# Minibinder variants against a DsbD N-terminal domain-containing protein

The target was the thiol:disulfide interchange protein DsbD N-terminal domain-containing protein from Chitinophagaceae.

Target sequence: MKRLLTALALFALPILASAQIENPVKWSFTAKKVDATTYEVHATATIEKGWHLYAQEAGEGPEPTSFKFTKNPLATLQGKVEEVGKLHKSFDKNFNSELKYYENNVDFVQKVTVKGKAATKVKGTVTFMVCDDHQCLPPKDIDFAVSVGGK

Starting minibinder sequence: GPAISPARLERLMAAPDSEEAQAELLEYMKRFRTEHRRSPPSEAEARRLERVKRVFYPSLRRQ

Predicted structure:
Amino acid sequence: MKRLLTALALFALPILASAQIENPVKWSFTAKKVDATTYEVHATATIEKGWHLYAQEAGEGPEPTSFKFTKNPLATLQGKVEEVGKLHKSFDKNFNSELKYYENNVDFVQKVTVKGKAATKVKGTVTFMVCDDHQCLPPKDIDFAVSVGGK
Amino acid sequence: GPAISPARLERLMAAPDSEEAQAELLEYMKRFRTEHRRSPPSEAEARRLERVKRVFYPSLRRQ
């Protein structure tokens, strides 16, 4: 009687458990008409419970939220990106600094003036960073394009 | 303090988990910001800083 050596190839690799929290922030990019020539571009961050997203003026250490807009002669940026949300402040011993951040959600708002009647795109990149009580993720970039103008 | 040599920076990035390594990497980033307040860094300097950030921030085990 031959004993058949059956190599049972159990390839039941567990789903990557350690990667579940790499994206604790969902971004939404929208436009809102304010008047005949003015639009608001809204970059809205929805932040998972327990995570902090750093403000544009965050303190020393973490990567602050920042915006880089592609130049568009048909959509002129007006003023700076405003923050709409509940700003938190706390001392962080790992950075030896008072840090400023948002929890749950925050809205970053850029006003633009549109020239002409046709729709055009406001394009850019947001760079942001988050930490929770246990870890910090590296800074991440999200590209966006939002239509403004037209009807 | 004195500037961190490129060779030392690479060693710190290869083993970032100690409190001492983390303090040195943080100081490197703070000095970088100060040194480039009035002038932008070169592309090479900017890329090096991005590498440091990608190593440093995840190394912070807070609990």
């Amino acid at each position: 009687m031959k004993r058949l050596l059956t190599a049972l190839a159990l390839f039941a690799l567990p789903i990557l458990a350690s990667a579940q929290i790499e994206n604790p922030v969902k971004w939404s990019f929208t436009a809102k008409k304010v008047d005949a020539t003015t639009y608001e571009v809204h970059a809205t961050a929805t932040i998972e419970k327990g995570w902090h997203l750093y403000a544009q003026e965050a303190g020393e250490g973490p990567e602050p939220t920042s915006f880089k807009f592609t130049k568009n002669p048909l959509a002129t940026l007006q003023g700076k990106v405003e923050e709409v949300g509940k700003l938190h402040k706390s001392f962080d011993k790992n950075f030896n600094s008072e840090l400023k951040y948002y929890e749950n959600n925050v809205d970053f708002v850029q006003k633009v003036t549109v020239k002409g009647k046709a729709a055009t795109k406001v394009k850019g990149t947001v760079t942001f960073m988050v930490c929770d009580d246990h870890q910090c993720l590296p800074p991440k970039d999200i590209d966006f394009a939002v239509s403004v103008g037209g009807k | 303090g004195p500037a961190i040599s490129p060779a030392r920076l690479e060693r710190l990035m290869a083993a970032p988990d100690s409190e001492e390594a983390q303090a040195e990497l943080l100081e490197y980033m703070k000095r970088f910001r100060t040194e480039h307040r009035r002038s932008p860094p070169s592309e090479a300097e900017a890329r090096r800083l991005e590498r440091v950030k990608r190593v440093f921030y995840p190394s912070l085990r807070r609990q």

Nothing was assayed; all structures and effects on binding were a model's predictions.

Round 1. The paired edits p.Leu26Glu and p.Leu60Ser were predicted to diminish binding greatly, so the starting design remained the template, the best design so far. Binder Leu26 in helix 2 and Leu60 in the C-terminal loop had both rested against target Phe95, and the variant could not be placed reliably. Charged and polar side chains probably made poor partners for that ring, although the two effects were not separated.

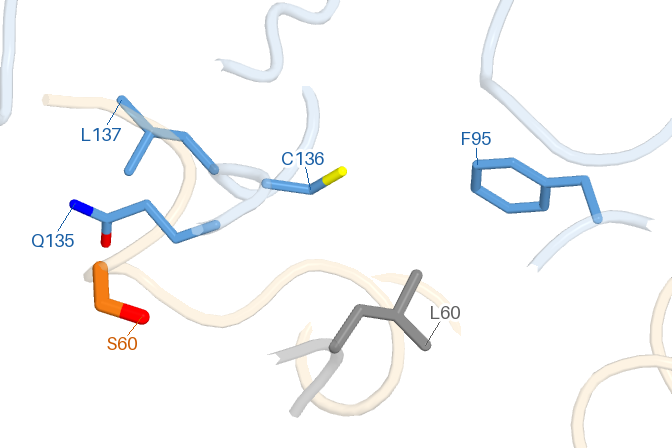
The p.Leu60Ser edit, overlaid on the template's pose near target Phe95 and Leu137, with the old side chain gray, the new one orange and target residues blue. In every panel, a dashed line is a polar contact in that particular model; the discussion ignores those that don't recur across predictions.

Round 2. With p.Arg62His, predicted binding was reduced, and the edit was dropped. Arg62, in the binder's loop, had formed a salt bridge with target Asp92, hydrogen-bonded to the backbone of Asp132 and His134, and lain along Asp133 to Gln135. The variant's binding mode was uncertain; the shorter, mostly neutral histidine may have been unable to span this patch.

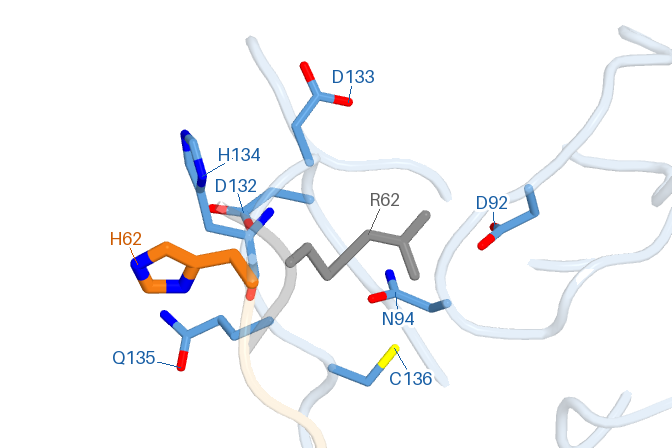
The p.Arg62His edit beside target Asp92, Asp132 and His134.

Round 3. The p.Arg33Tyr variant was expected to be a much weaker binder and was set aside. Arg33, on binder helix 2, had made a salt bridge with target Glu60, whereas tyrosine gave no dependable complex. A neutral ring presumably could not replace a flexible, positive side chain at this acidic loop.

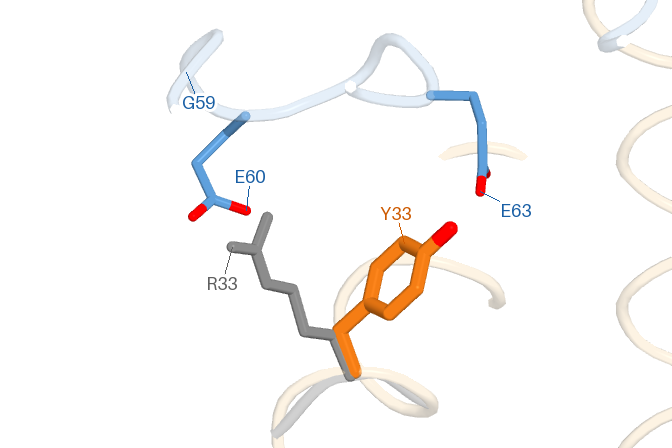
The p.Arg33Tyr edit, overlaid on the template's pose near target Glu60 and Glu63.

Round 4. The edit p.Met29Ile was predicted to boost binding and entered the template. Met29, on binder helix 2, had only grazed target Gly61, and isoleucine made no lasting contact. Nearby, binder Lys30 came against target Glu60, while binder Arg33 moved its salt bridge from Glu60 to Glu63 and gained a hydrogen bond to the Gly61 backbone. Binder Arg62 lost its contact with target Asp133. The benefit may have been indirect, arising from how helix 2 sat.

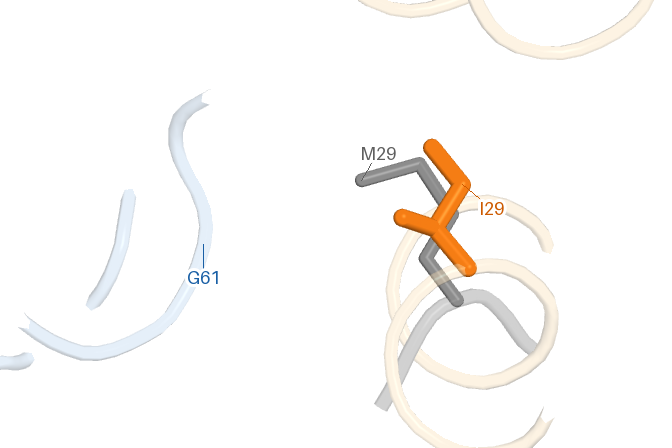
The p.Met29Ile edit next to target Gly61.

Round 5. Predicted binding was sharply reduced by p.Tyr57Phe, leaving the template as it was. Tyr57, on binder helix 3, had nestled among target Pro62, Phe95, Met129 and Pro139 and hydrogen-bonded to the Gly61 backbone. The variant had no convincing placement. Since the edit removed only the hydroxyl, that hydrogen bond was probably an important anchor.

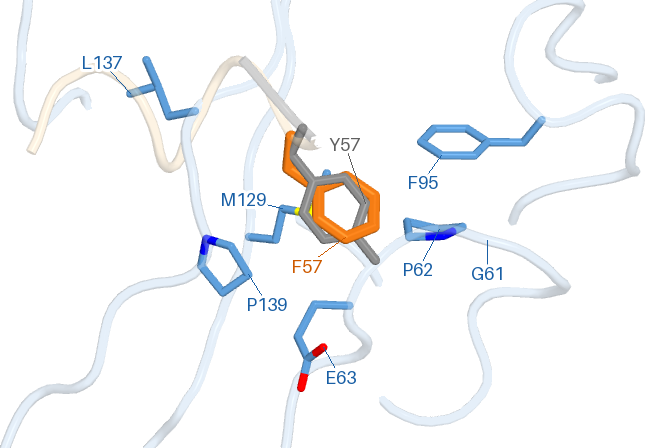
The p.Tyr57Phe edit, overlaid on the template's pose among target Gly61, Phe95, Met129 and Pro139.

Round 6. With p.Gln63Val, the design was expected to be a stronger binder and became the template. The binder's terminal glutamine had brushed target Asp133, and valine lightly touched both Lys93 and Asp133. Elsewhere, binder Lys30 gained a hydrogen bond to the target's Phe95 backbone, and binder Arg62 regained contact with target Asp133. Valine's own faint contacts did not explain the gain.

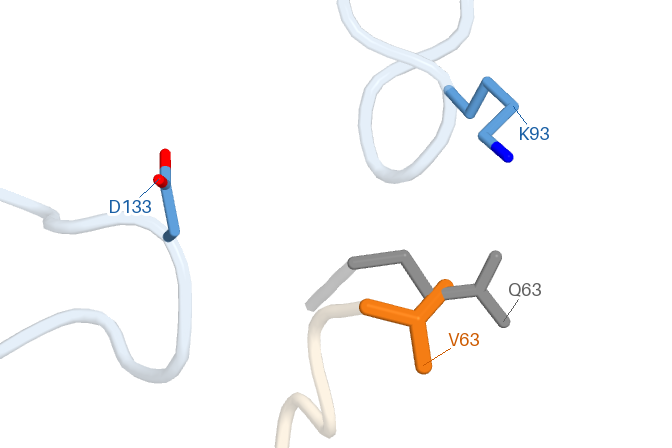
The p.Gln63Val edit near target Lys93 and Asp133.

Round 7. The edit p.Ile29Asn was predicted to diminish binding severely and was not kept. In this template, binder Ile29 had only skimmed target Gly61, yet asparagine left the complex poorly defined. Methionine and isoleucine had both supported an interface, suggesting that helix 2 needed a hydrophobic residue here to hold its shape or position.

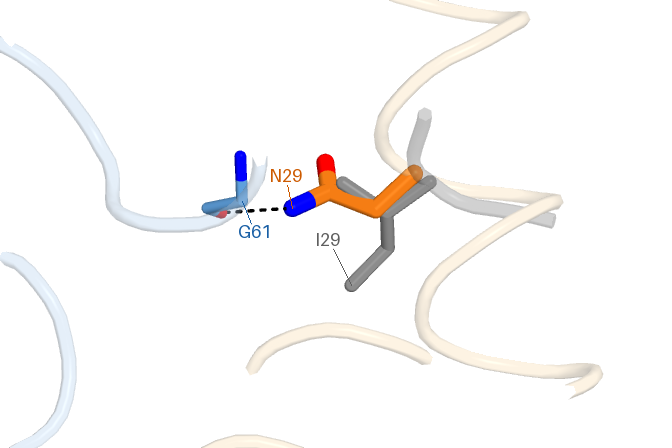
The p.Ile29Asn edit next to target Gly61.

Round 8. When p.Pro58Arg was combined with p.Val63Gln, predicted binding was greatly reduced, and neither edit was retained. Pro58, on binder helix 3, had leaned on target Pro138, while binder Val63 had brushed target Lys93 and Asp133. No reliable arrangement emerged for the variant. A long, charged arginine may have spoiled the compact proline pairing, but the other edit also undid the favorable change of round 6.

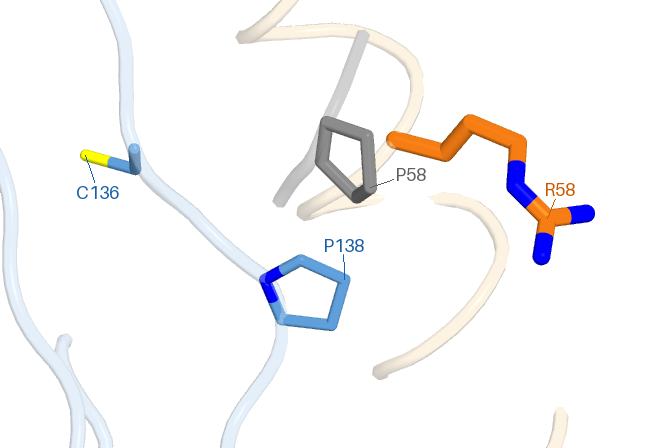
The p.Pro58Arg edit beside target Cys136 and Pro138.

Round 9. A variant carrying p.Tyr57Ile and p.Pro58Leu was expected to be a far weaker binder, so the template stood. These neighbors on binder helix 3 had supplied a hydrogen bond to target Gly61 and nonpolar contacts that included Phe95, Pro138 and Pro139. The variant could not be positioned with confidence. Given round 5, losing the tyrosine may have been enough, and the effect of leucine remained unknown.

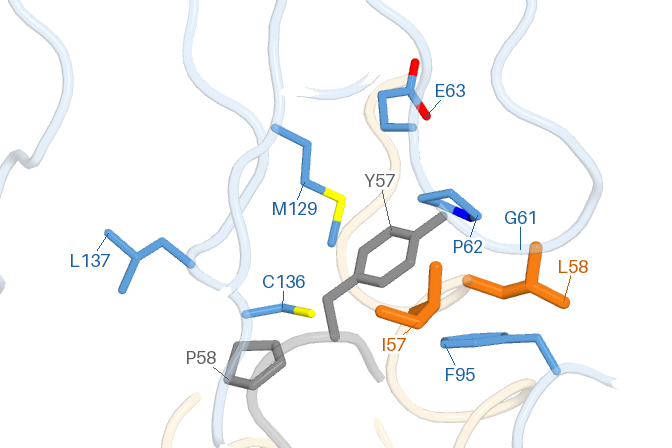
The p.Tyr57Ile and p.Pro58Leu edits near target Gly61, Pro62, Phe95 and Met129.

Round 10. The edit p.Phe56Arg was predicted to diminish binding greatly and was discarded. Phe56, on binder helix 3, had sat against target Phe95, and with arginine the bound arrangement became uncertain. As in round 1, the likely cost was putting a polar or charged group into the hydrophobic surroundings of that ring.

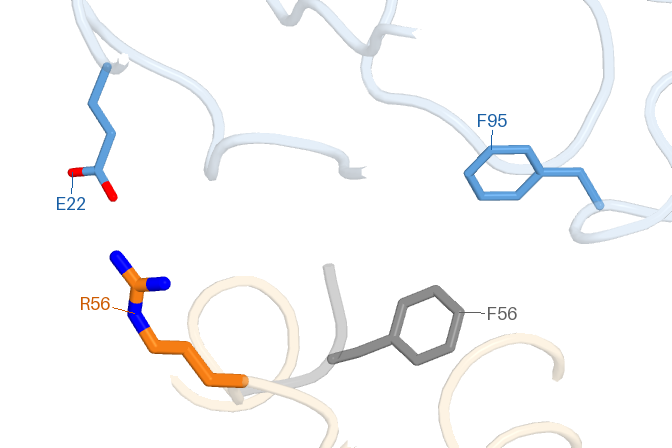
The p.Phe56Arg edit, overlaid on the template's pose near target Glu22 and Phe95.

Round 11. With p.Phe56Thr and p.Arg62Leu together, predicted binding was much reduced, and the template was retained. Binder Thr56 did not keep the contact with target Phe95. Binder Leu62 still touched target Asn94, Asp133 and His134, but lacked arginine's hydrogen bonds and its salt bridge to Asp92. Binder Leu60 also lost contact with target Asn94. Either edit could have accounted for much of the decline.

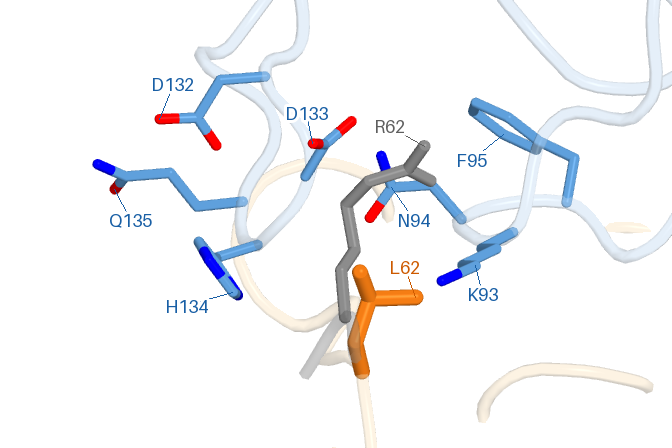
The p.Arg62Leu edit beside target Asn94, Asp133 and His134.

Round 12. The pair p.Leu49Phe and p.Arg62Tyr was predicted to boost binding, and both edits joined the template. Position 49, on binder helix 3, had no persistent target contact before or after. Binder Tyr62 replaced the salt bridge to target Asp92 with a hydrogen bond, kept the backbone pairing with His134, and lay against Asp92, Asn94, Asp133, His134 and Cys136. Arginine's hydrogen bonds to target Asn94 and Asp132 were lost. Tyrosine plausibly offered a polar reach that histidine and leucine lacked, but neither edit was tried alone, so neither could take the credit.

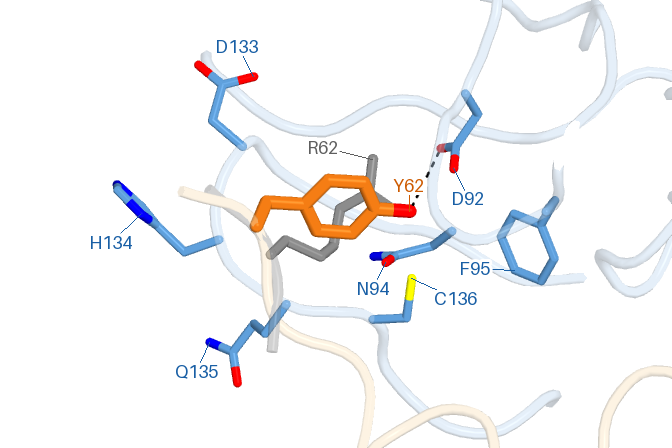
The p.Arg62Tyr edit among target Asp92, Asn94, His134 and Cys136.

Round 13. The p.Arg54Glu variant was expected to be a weaker binder and was not carried forward. Arg54, on binder helix 3, had scarcely reached target Pro138, and glutamate made fuller contact with it. Binder Leu60 also gained contact with target Cys136, but binder Phe56 parted from target Phe95. Losing that aromatic contact may have outweighed both additions.

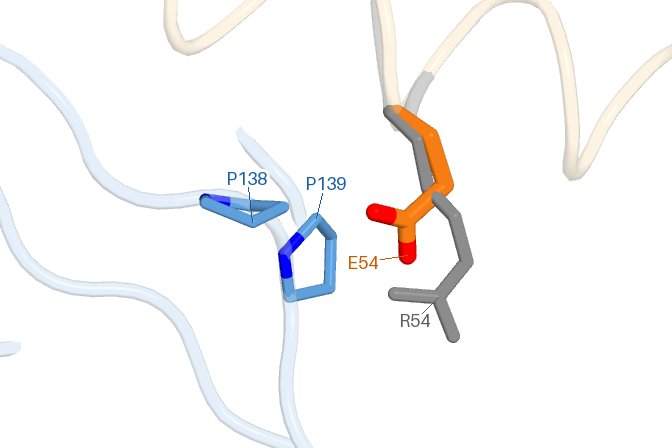
The p.Arg54Glu edit near target Pro138 and Pro139.

Round 14. Predicted binding was heavily reduced by p.Lys53Tyr, so the template kept its lysine. Lys53, on binder helix 3, had formed a salt bridge with target Glu63, and the variant had no trustworthy placement. As with binder Arg33, the target's acidic loop appeared to favor a positive charge over a bulky ring.

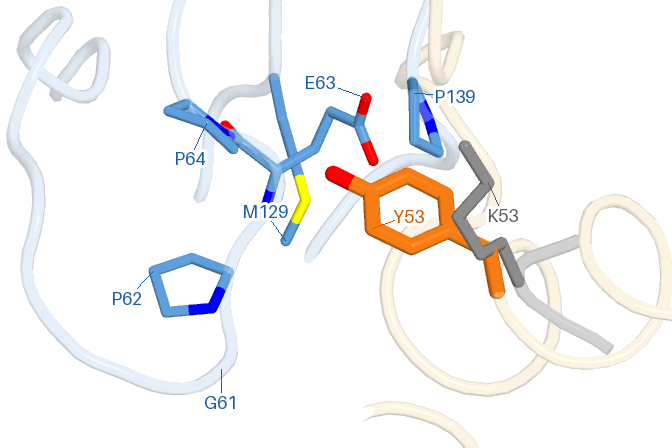
The p.Lys53Tyr edit, overlaid on the template's pose near target Glu63, Met129 and Pro139.

Round 15. On its own, p.Tyr57Ile was predicted to diminish binding greatly and was rejected. Binder Tyr57 had hydrogen-bonded to the target's Gly61 backbone and fitted among Pro62, Phe95, Met129 and Pro139. Isoleucine, with neither ring nor hydroxyl, gave no well-defined complex. This supported the inference that losing tyrosine sufficed to explain round 9.

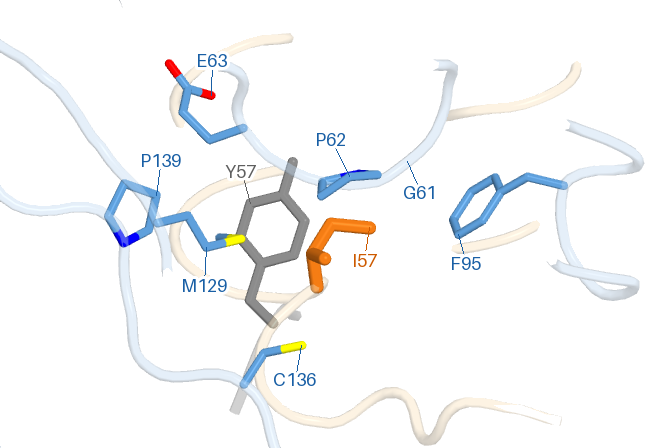
The p.Tyr57Ile edit among target Gly61, Pro62, Phe95, Met129 and Pro139.

Round 16. With p.Lys53Phe, the design was expected to be a much weaker binder, and the template stayed. Phenylalanine could not reproduce the salt bridge from binder Lys53 to target Glu63, and its placement was unresolved. Both aromatic replacements fared poorly, with or without a hydroxyl, pointing to lost charge or added bulk as the likely cause.

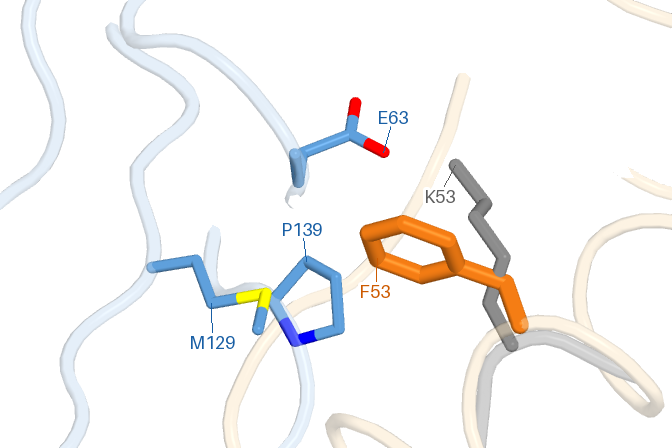
The p.Lys53Phe edit, overlaid on the template's pose near target Glu63, Met129 and Pro139.

The best design overall was the template from round 12, carrying p.Met29Ile, p.Leu49Phe, p.Arg62Tyr and p.Gln63Val. Its predicted binding was greatly improved over the start, and its interface was modelled with confidence.

Final sequence: GPAISPARLERLMAAPDSEEAQAELLEYIKRFRTEHRRSPPSEAEARRFERVKRVFYPSLRYV

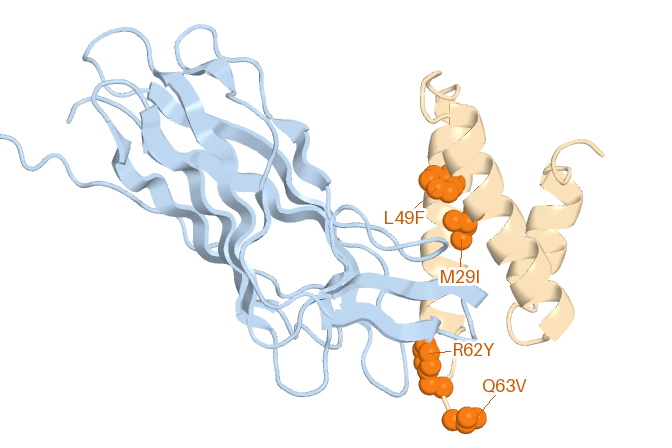
The whole final complex, with the target pale blue, the binder pale orange and side chains that differ from the start as orange spheres.

The predictions favored a hydrophobic center with polar anchors around it. Binder Leu26, Phe56 and Leu60 gathered around target Phe95, and binder Pro58 met target Pro138. Binder position 57 called for tyrosine, with a ring for the nonpolar surface and a hydroxyl for the target's Gly61 backbone. The target's acidic loop, Glu60 to Glu63, was best matched by positive side chains at binder positions 33 and 53, with Lys30 alongside.

At binder position 62, the favored designs had arginine or tyrosine, long residues with polar tips that reached target Asp92 while the backbone paired with His134. Isoleucine at binder position 29 and valine at 63 were preferred despite little direct contact, while the contribution of Phe49 stayed unresolved. On the binder, the predictions argued against aromatic replacements for Arg33 or Lys53, asparagine at 29, glutamate at 54, histidine at 62, loss of the Tyr57 hydroxyl, and polar replacements for the hydrophobic residues around target Phe95.